How a nanobody meets the 14 kDa subunit of Daphnia Replication protein A

The target is the 14 kDa subunit of Replication protein A from the water flea Daphnia, possibly shown here as a single domain. Replication protein A is the complex that coats single-stranded DNA while DNA is copied and repaired.

Target sequence: MQYPVKSSIRVIGTMLLAREYDNKDVCIMGYPQEVASNGRQFLLKTTDQKNIQVVLSQPIGEHLDGMVQVRGKFDGQRIQAESYNLLLPELTGDFDDNTYNEAVKFLSK

The binder is a nanobody, a single antibody domain that usually grips its target through three loops, CDR1 to CDR3.

Starting binder sequence: DVQLVESGGGLVQPGGSLRLSCAASESIEVIKNIAWYRQGPGEQRELVAVILSGGLQLYADSVKGRFTISRDNAKNMVYLLMSNLRPEDTAVYYCNRISSGPWGQGTQVTVSS

Computed backbone of the complex, before any changes:
């Protein structure tokens, strides 16, 4: 059974830093870094190599190794995350960050 | 050079379905991405859907839930299955690689009652 998915705008780091998506629900991909000791924050290195802080309502219950997709509200400084997904190595083995970034920019027009 | 040829367009009523095909001259396993674009009358060409080499599928918001991009490596084909078509989906549809060179002829899709 499938209901309409909550709308979120797929973005890359430069789009957030341009302040065009403040207070919008966004979806962004990247590589987690600097996970806080309480598991409620981490720094996301985006596919276009920007650093965006992610804040979680619940502690991370797993080791974040590899690429993740984060959905949440961008408050102008940080993403208040509603969810995240770890991506399987089969999906990320040949992942081309530059091609992905171009696709997202085209889709945001 | 990889040649990409579009086909499968036509006239369809609103609410109808249509499957577009993109035939590649070389193995699509070597081609890391293939995308569908469309251009309506007097409009700029816009990206509609893309399938990346890892299988990640991305869609424009205007078509999410209605269009499905897929690939068949054995046949060197990429498809765009369009469902629940609307008049605003009327356009010439093109397949190409992201940030790639020349465009093909495209295939016309017309959604009209």
């Amino acid at each position: 059974m499938q209901y309409p998915v909550k709308s979120s705008i797929r973005v890359i780091g430069t789009m957030l830093l341009a302040r065009e998506y403040d207070n919008k629900d966004v979806c962004i991909m990247g590589y987690p870094q600097e996970v806080a000791s309480n598991g409620r924050q981490f720094l996301l290195k985006t596919t276009d190599q920007k650093n965006i802080q992610v804040v979680l309502s619940q502690p991370i219950g797993e080791h974040l190794d590899g690429m993740v997709q984060v959905r949440g509200k961008f408050d102008g400084q940080r993403i208040q995350a509603e969810s995240y997904n770890l991506l399987l190595p089969e999906l990320t083995g040949d992942f081309d960050d530059n091609t992905y970034n171009e696709a997202v920019k085209f889709l945001s027009k | 050079d990889v040649q990409l040829v579009e086909s499968g367009g036509g006239l369809v009523q609103p609410g109808g379905s249509l499957r577009l095909s993109c035939a590649a001259s070389e193995s699509i396993e070597v081609i890391k991405n293939i995308a569908w674009y469309r251009q309506g009358p007097g409009e700029q060409r816009e990206l509609v859907a893309v399938i990346l080499s890892g299988g990640l599928q991305l869609y424009a918001d205007s078509v999410k839930g209605r269009f499905t991009i897929s690939r068949d490596n054995a046949k060197n084909m990429v498809y765009l299955l369009m469902s629940n078509l609307r008049p605003e989906d009327t356009a010439v549809y093109y397949c190409n690689r992201i940030s790639s060179g020349p465009w093909g002829q495209g295939t016309q899709v017309t959604v009209s009652s």

Residues are numbered sequentially along each chain, not by an antibody scheme. The target site combines helix residues (L91, T92, T99, Y100, E102, A103, V104, F106, L107), strand residues (M29, Q69, L87) and loop residues (R10, D94, F95, D96). Much of it is greasy or aromatic, with acidic D94, D96 and E102 among the rest. In the starting binder, CDR2 supplies L52, L56 and L58, which all touch Y100, and S53, which hydrogen-bonds to the backbone of D94. N33 in CDR1 touches T99, framework L47 meets A103, F106 and L107, and I98 in CDR3 meets T99 and E102.

All structures and outcomes here are computed, not measured. Each round below tests one or more substitutions on the working design, which is the best design so far.

Round 1 makes the substitution I98→F in CDR3, where I98 rests against the target's T99 and E102. The predicted effect of I98→F on binding, judged against the starting design, is an improvement. F98 keeps both contacts and adds A103 and F106, while S53 loses its hydrogen bond to D94. A likely reason is that the larger aromatic ring covers more of the greasy helix surface. F98 joins the working design.

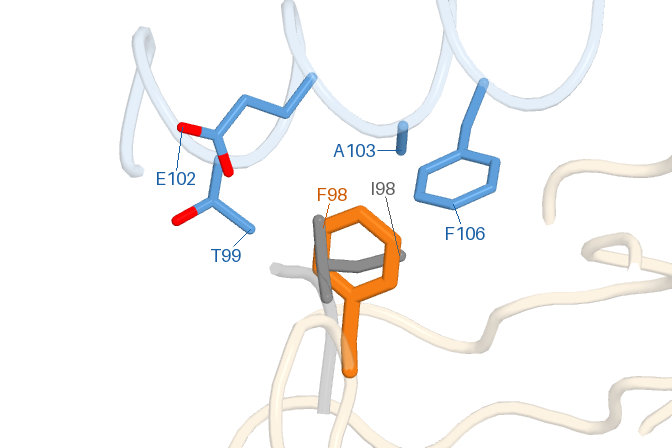
Close-up of I98→F, with the old side chain gray, the new one orange, and target residues T99, E102, A103 and F106 blue. The close-ups each come from a single predicted structure, whose polar contacts are dashed; the text follows the consensus of the predictions, so the two can differ.

Round 2 combines I34→L in CDR1 with L52→F in CDR2. I34 has no steady contact with the target, and L52 lies against Y100. Together, I34→L and L52→F in the binder are predicted to weaken binding to the target. The binder shifts, F52 reaches F95, T99 and Y100, K32 meets D94, and L47 regains A103. These added contacts don't explain the loss, and the pair can't be separated. The working design stays as it was.

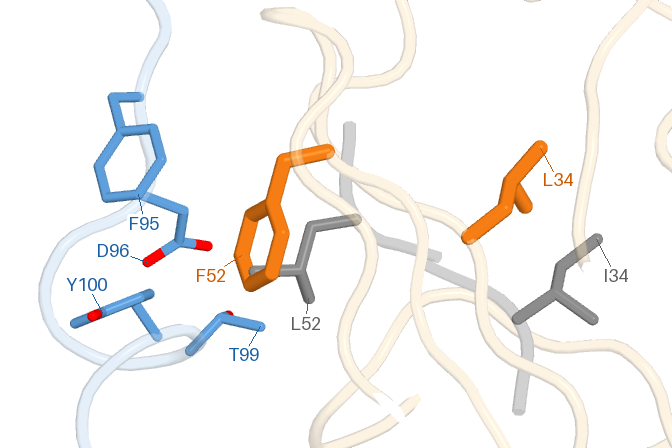
Close-up of L52→F and I34→L, with target residues F95, D96, T99 and Y100.

Round 3 combines N33→S in CDR1 with L56→I in CDR2. N33 now only grazes T99, and L56 rests on Y100. Should N33→S and L56→I be made, recognition of the target is predicted to deteriorate. S33 still only grazes T99, I56 trades Y100 for F95, and S53 recovers its hydrogen bond to the backbone of D94. The contacts leave the cause open, and neither substitution is kept.

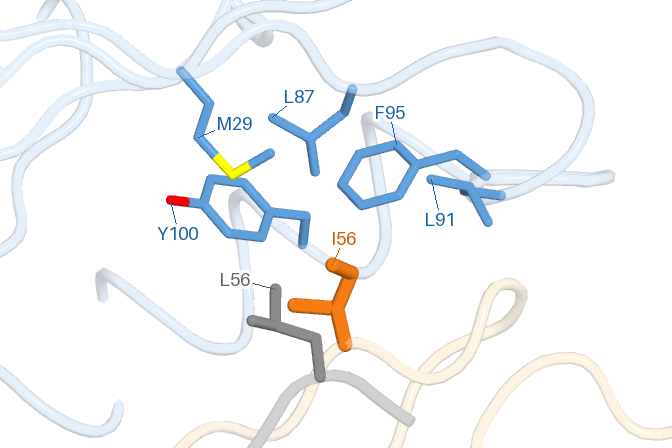
Close-up of L56→I, with target residues M29, L87, L91, F95 and Y100.

Round 4 joins N33→S with G55→V and Y59→M in CDR2. N33 grazes T99, G55 touches nothing steadily, and Y59 just reaches L107. The predicted effect of the three substitutions on binding, judged against the working design, is a reduction. V55 gains a contact with L91, while S33 and M59 touch as lightly as the residues they replace. One new greasy contact evidently doesn't guarantee a better design, and none of the three is carried forward.

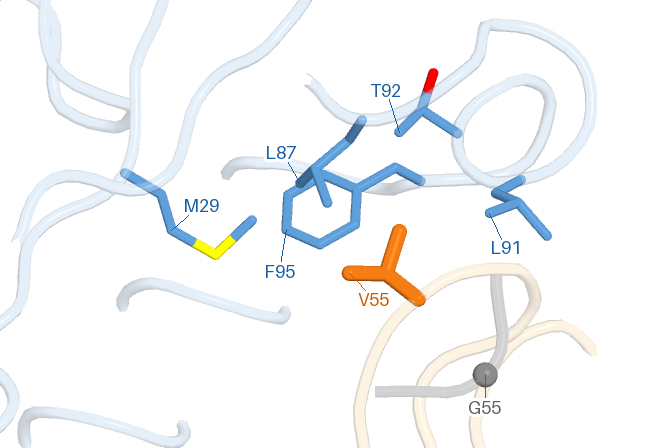
Close-up of G55→V, with the old binder laid onto the new pose and target residues M29, L87, L91, T92 and F95.

Round 5 tests L58→F in CDR2, where L58 sits among R10, Y100 and L107. L58→F in the binder is predicted to weaken binding to the target by a large margin. The model can't place F58 reliably, so its contacts are unknown. The bulkier ring may simply not fit where leucine does. L58 stays.

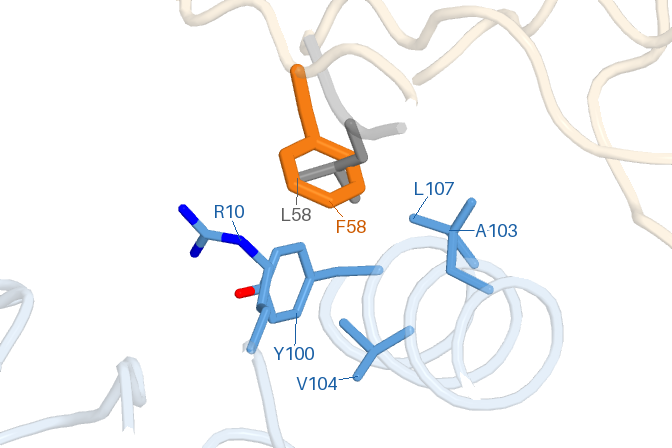
Close-up of L58→F, with target residues R10, Y100, A103, V104 and L107.

Round 6 combines L52→F with L56→I, both in CDR2 and both replacing leucines that touch Y100. Should L52→F and L56→I be made, recognition of the target is predicted to continue essentially unaltered. The binder shifts again. F52 spans F95, T99, Y100 and A103, I56 moves to M29 and L87, K32 meets D94, and L58 gains A103. Gains and losses may roughly cancel. The pair is not adopted.

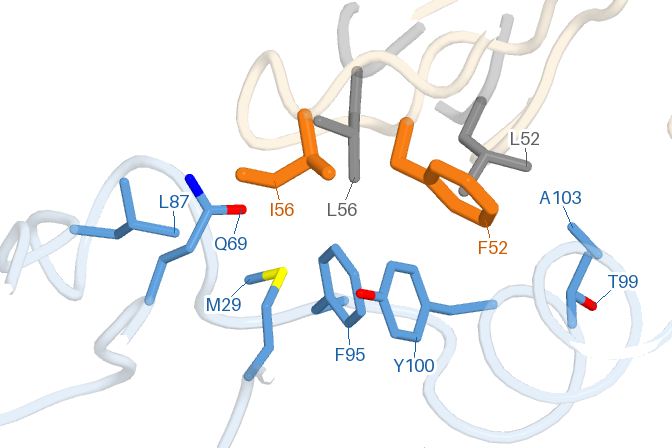
Close-up of L56→I and L52→F, with target residues M29, Q69, L87, F95, T99, Y100 and A103.

Round 7 makes V30→G in CDR1, where V30 has no steady contact with the target. The predicted effect of V30→G on binding, judged against the working design, is about neutral. G30 makes no steady contact either, which fits a position away from the interface. V30 remains for now.

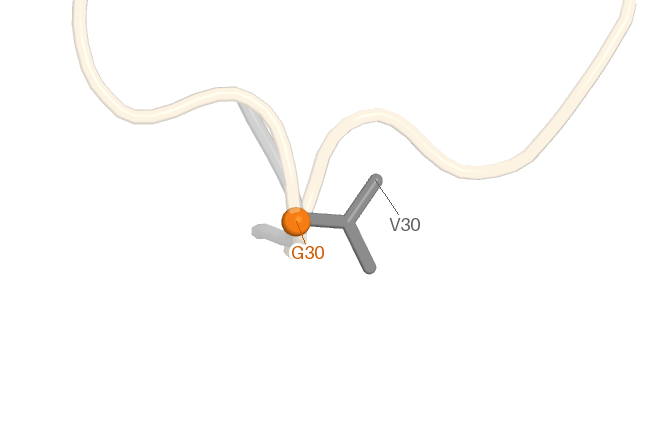
Close-up of V30→G, with no target residue close enough to be drawn.

Round 8 pairs S53→T in CDR2 with S99→Q in CDR3. S53 grazes D94, and S99 has no steady contact. S53→T and S99→Q in the binder are predicted to leave binding to the target about as it is. T53 sits more firmly against D94, and Q99 grazes E102. Both changes at the interface are small, which may be why little happens. Neither is kept.

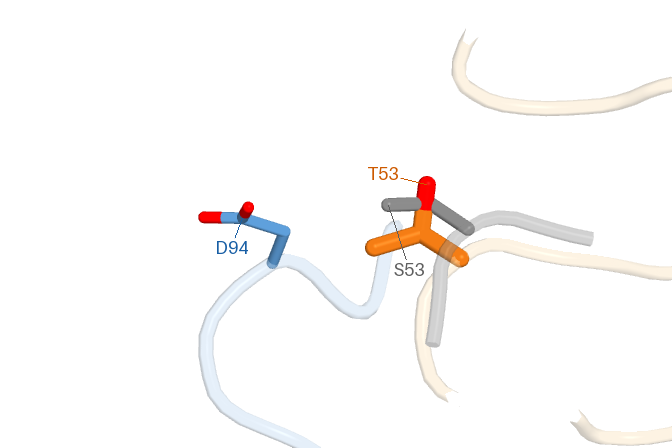
Close-up of S53→T, with target residue D94.

Round 9 returns to V30→G and adds S100→G in CDR3. Neither V30 nor S100 touches the target steadily. Should V30→G and S100→G be made, recognition of the target is predicted to improve. Neither glycine touches the target, so contacts don't explain the gain. Since V30→G alone is about neutral, the benefit points to S100→G or to the pair together, perhaps through added loop flexibility. Both glycines join the working design.

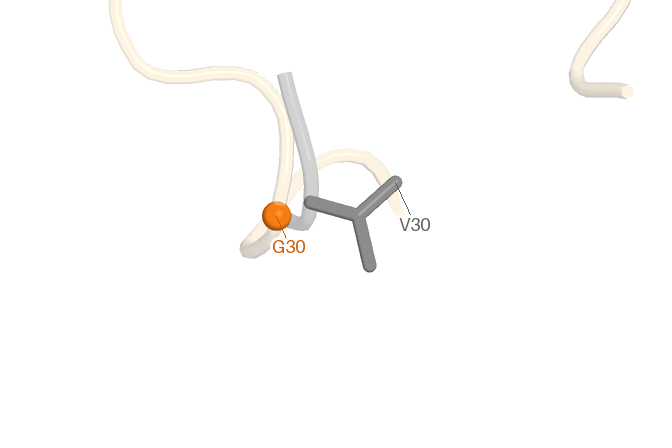
Close-up of V30→G, with no target residue close enough to be drawn.

Round 10 combines S53→T, L56→I and Q57→A, all in CDR2. S53 lies against D94, L56 against M29 and Y100, and Q57 touches nothing steadily. The predicted effect of the three on binding, judged against the working design, is a reduction. T53 only grazes D94, I56 keeps neither old contact and touches F95 instead, and A57 stays clear of the target. The weaker hold on M29 and Y100 may contribute. The working design is unchanged.

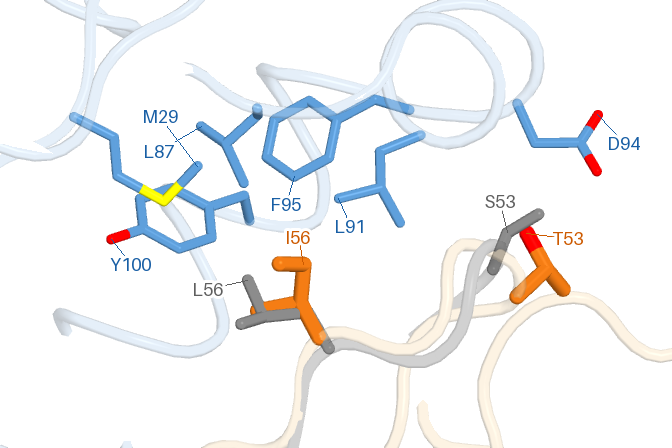
Close-up of L56→I and S53→T, with target residues M29, L87, L91, D94, F95 and Y100.

Round 11 tests L52→N in CDR2, where L52 rests on Y100. L52→N in the binder is predicted to weaken binding to the target severely. N52 has no reliable placement in the model. Its polar side chain is probably a poor partner for the aromatic surface that leucine covers. L52 stays.

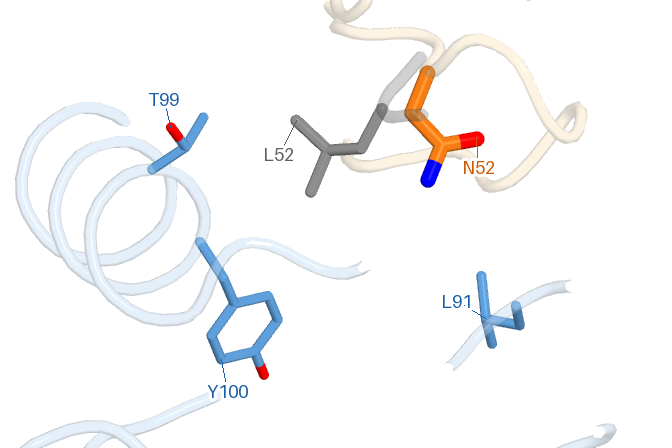
Close-up of L52→N, with the variant laid onto the earlier design's pose and target residues L91, T99 and Y100.

Round 12 tries L52→I at the same position, again starting from a leucine that touches Y100. Should L52→I be made, recognition of the target is predicted to deteriorate. I52 keeps Y100 and adds F95, and N33 settles on T99. The contacts don't explain the loss, though isoleucine's different branching may matter. L52 stays again.

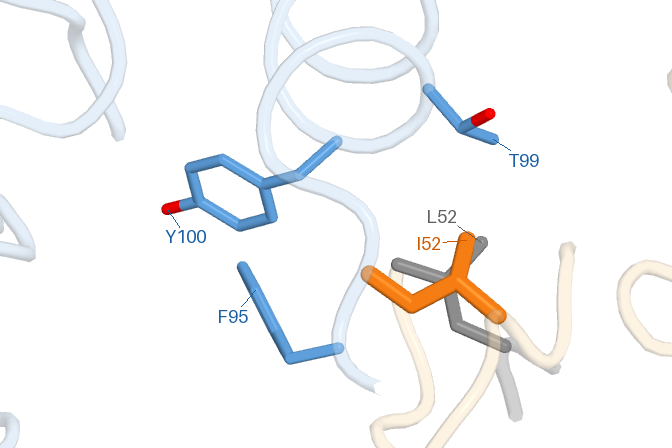
Close-up of L52→I, with target residues F95, T99 and Y100.

Round 13 makes Y59→F in CDR2, removing a hydroxyl from a side chain that just reaches L107. The predicted effect of Y59→F on binding, judged against the working design, is about neutral. F59 grazes L107 just as Y59 does, so the hydroxyl probably contributes little here. The substitution is not carried forward.

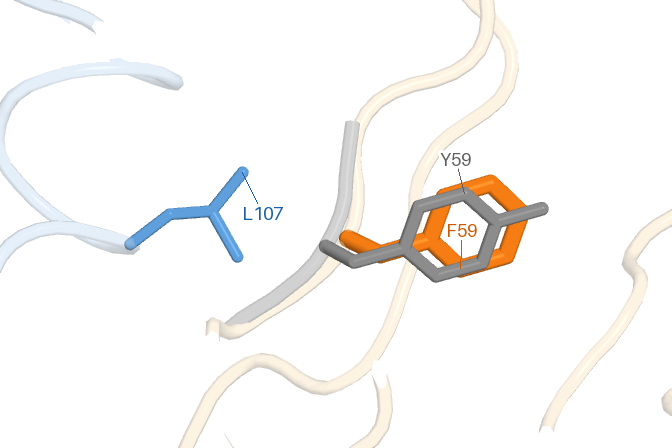
Close-up of Y59→F, with target residue L107.

Round 14 combines S53→G, L58→N and Y59→F in CDR2. S53 lies against D94, L58 against R10, Y100 and L107, and Y59 grazes L107. Together, S53→G, L58→N and Y59→F in the binder are predicted to weaken binding to the target by a large margin. None of the three new residues can be placed reliably. Y59→F is about neutral alone, so suspicion falls on the other two, perhaps because polar N58 replaces a greasy side chain. All three are dropped.

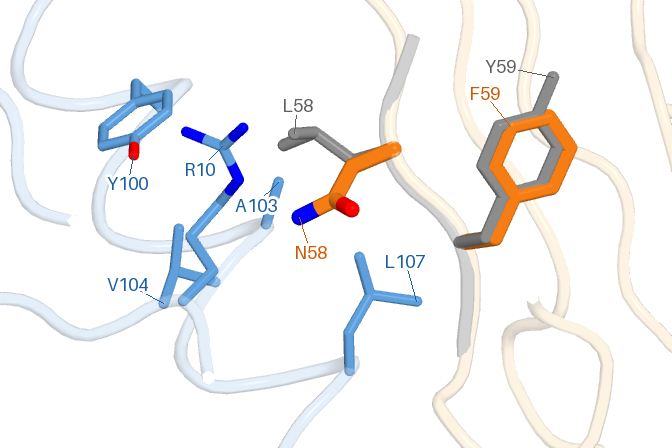
Close-up of L58→N and Y59→F, with the variant laid onto the earlier design's pose and target residues R10, Y100, A103, V104 and L107.

Round 15 brings together L52→F, S53→T and L56→I in CDR2. L52 touches Y100, S53 touches D94, and L56 touches M29 and Y100. Should L52→F, S53→T and L56→I be made, recognition of the target is predicted to improve. The binder shifts. F52 covers F95, T99, Y100 and A103, T53 packs against T92 and hydrogen-bonds to its backbone, and I56 reaches M29, L87, F95 and Y100. G54 forms a backbone-to-backbone hydrogen bond with L91, and K32 meets D94 and D96. The likely reason is this broader set of contacts, with credit shared by all three. They join the working design.

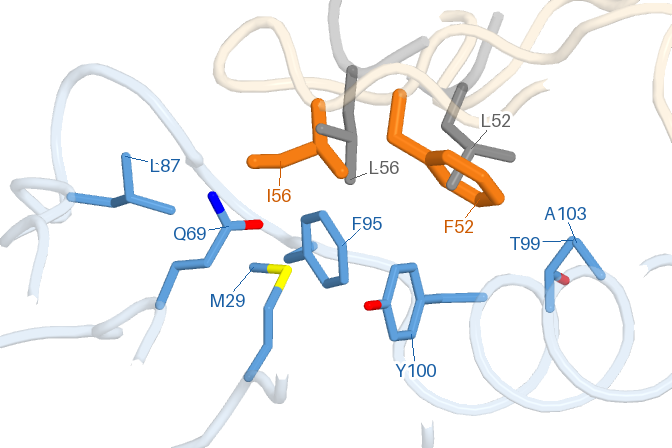
Close-up of L56→I and L52→F, with target residues M29, Q69, L87, F95, T99, Y100 and A103.

Round 16 makes I56→L, restoring leucine at a position where isoleucine now touches M29, L87, F95 and Y100. The predicted effect of I56→L on binding, judged against the working design, is a large reduction. L56 loses L87 but keeps the other three. Nearby, F52 loses A103 and T53 loses T92 entirely. Although the two side chains are equally greasy, their different shapes may settle the loop differently. I56 stays.

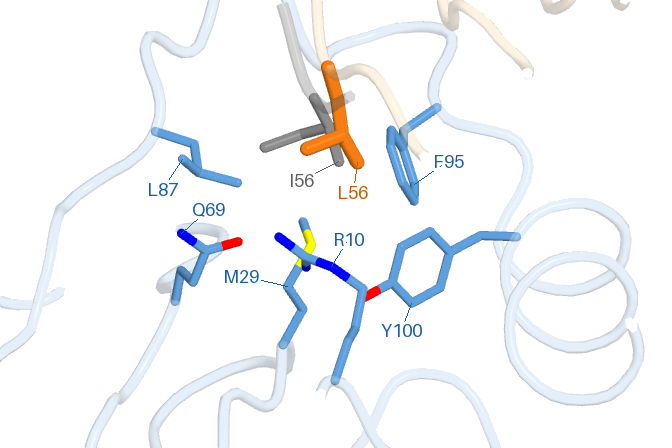
Close-up of I56→L, with target residues R10, M29, Q69, L87, F95 and Y100.

Round 17 makes F98→Y in CDR3, adding a hydroxyl to the ring that touches T99, E102, A103 and F106. F98→Y in the binder is predicted to weaken binding to the target. Y98 keeps T99 and A103 but loses E102 and F106, while F52 loses A103 and T53 loses its packing on T92. The polar hydroxyl may suit this largely greasy spot poorly. F98 stays.

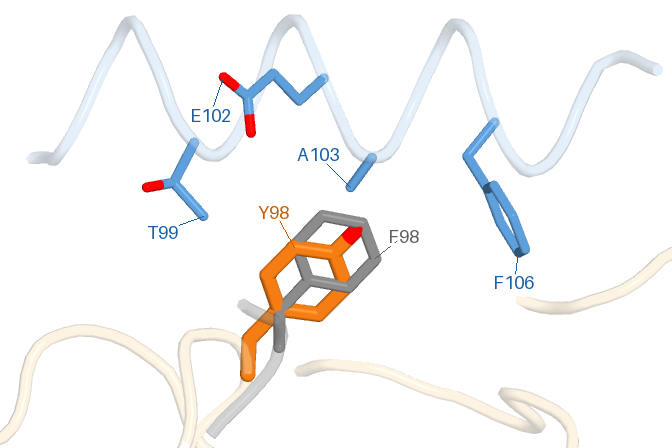
Close-up of F98→Y, with target residues T99, E102, A103 and F106.

The best design overall is therefore the one from round 15, carrying V30→G, L52→F, S53→T, L56→I, I98→F and S100→G. It is predicted to bind far better than the starting binder, though confidence in its modelled interface is only moderate.

Final binder sequence: DVQLVESGGGLVQPGGSLRLSCAASESIEGIKNIAWYRQGPGEQRELVAVIFTGGIQLYADSVKGRFTISRDNAKNMVYLLMSNLRPEDTAVYYCNRFSGGPWGQGTQVTVSS

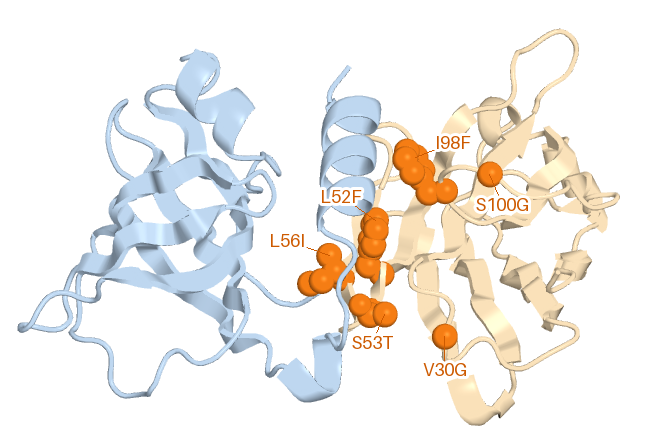
The whole final complex, with the target pale blue, the binder pale orange, and the side chains that differ from the start shown as orange spheres.

For this target, the predictions favor a greasy CDR2 and CDR3 surface whose side chains have the right shape. Position 98 favors phenylalanine over both isoleucine and tyrosine, against T99, E102, A103 and F106. Position 58 favors leucine, among R10, Y100, A103, V104 and L107. Phenylalanine there is predicted to be much worse, and asparagine appears only in a poor combination.

Positions 52, 53 and 56 are best read as a set. Phenylalanine, threonine and isoleucine do well together, but partial versions are neutral or worse, alongside other changes in some cases. Within the finished set, isoleucine at 56 is strongly preferred to leucine. At 52, asparagine and isoleucine both lose to leucine when tested alone.

K32 offers a positive charge to acidic D94 and D96, including a modelled salt bridge with D94, but it is never varied, so its value is untested. L47 supplies a greasy framework contact with F106 and L107, also untested. The glycines at 30 and 100 help as a pair without touching the target, for reasons the contacts don't show.

The predictions advise against a polar side chain at 52, extra bulk at 58 and a hydroxyl at 98. They also caution against judging a substitution by its new contacts alone, since several rounds gain contacts and still fare worse.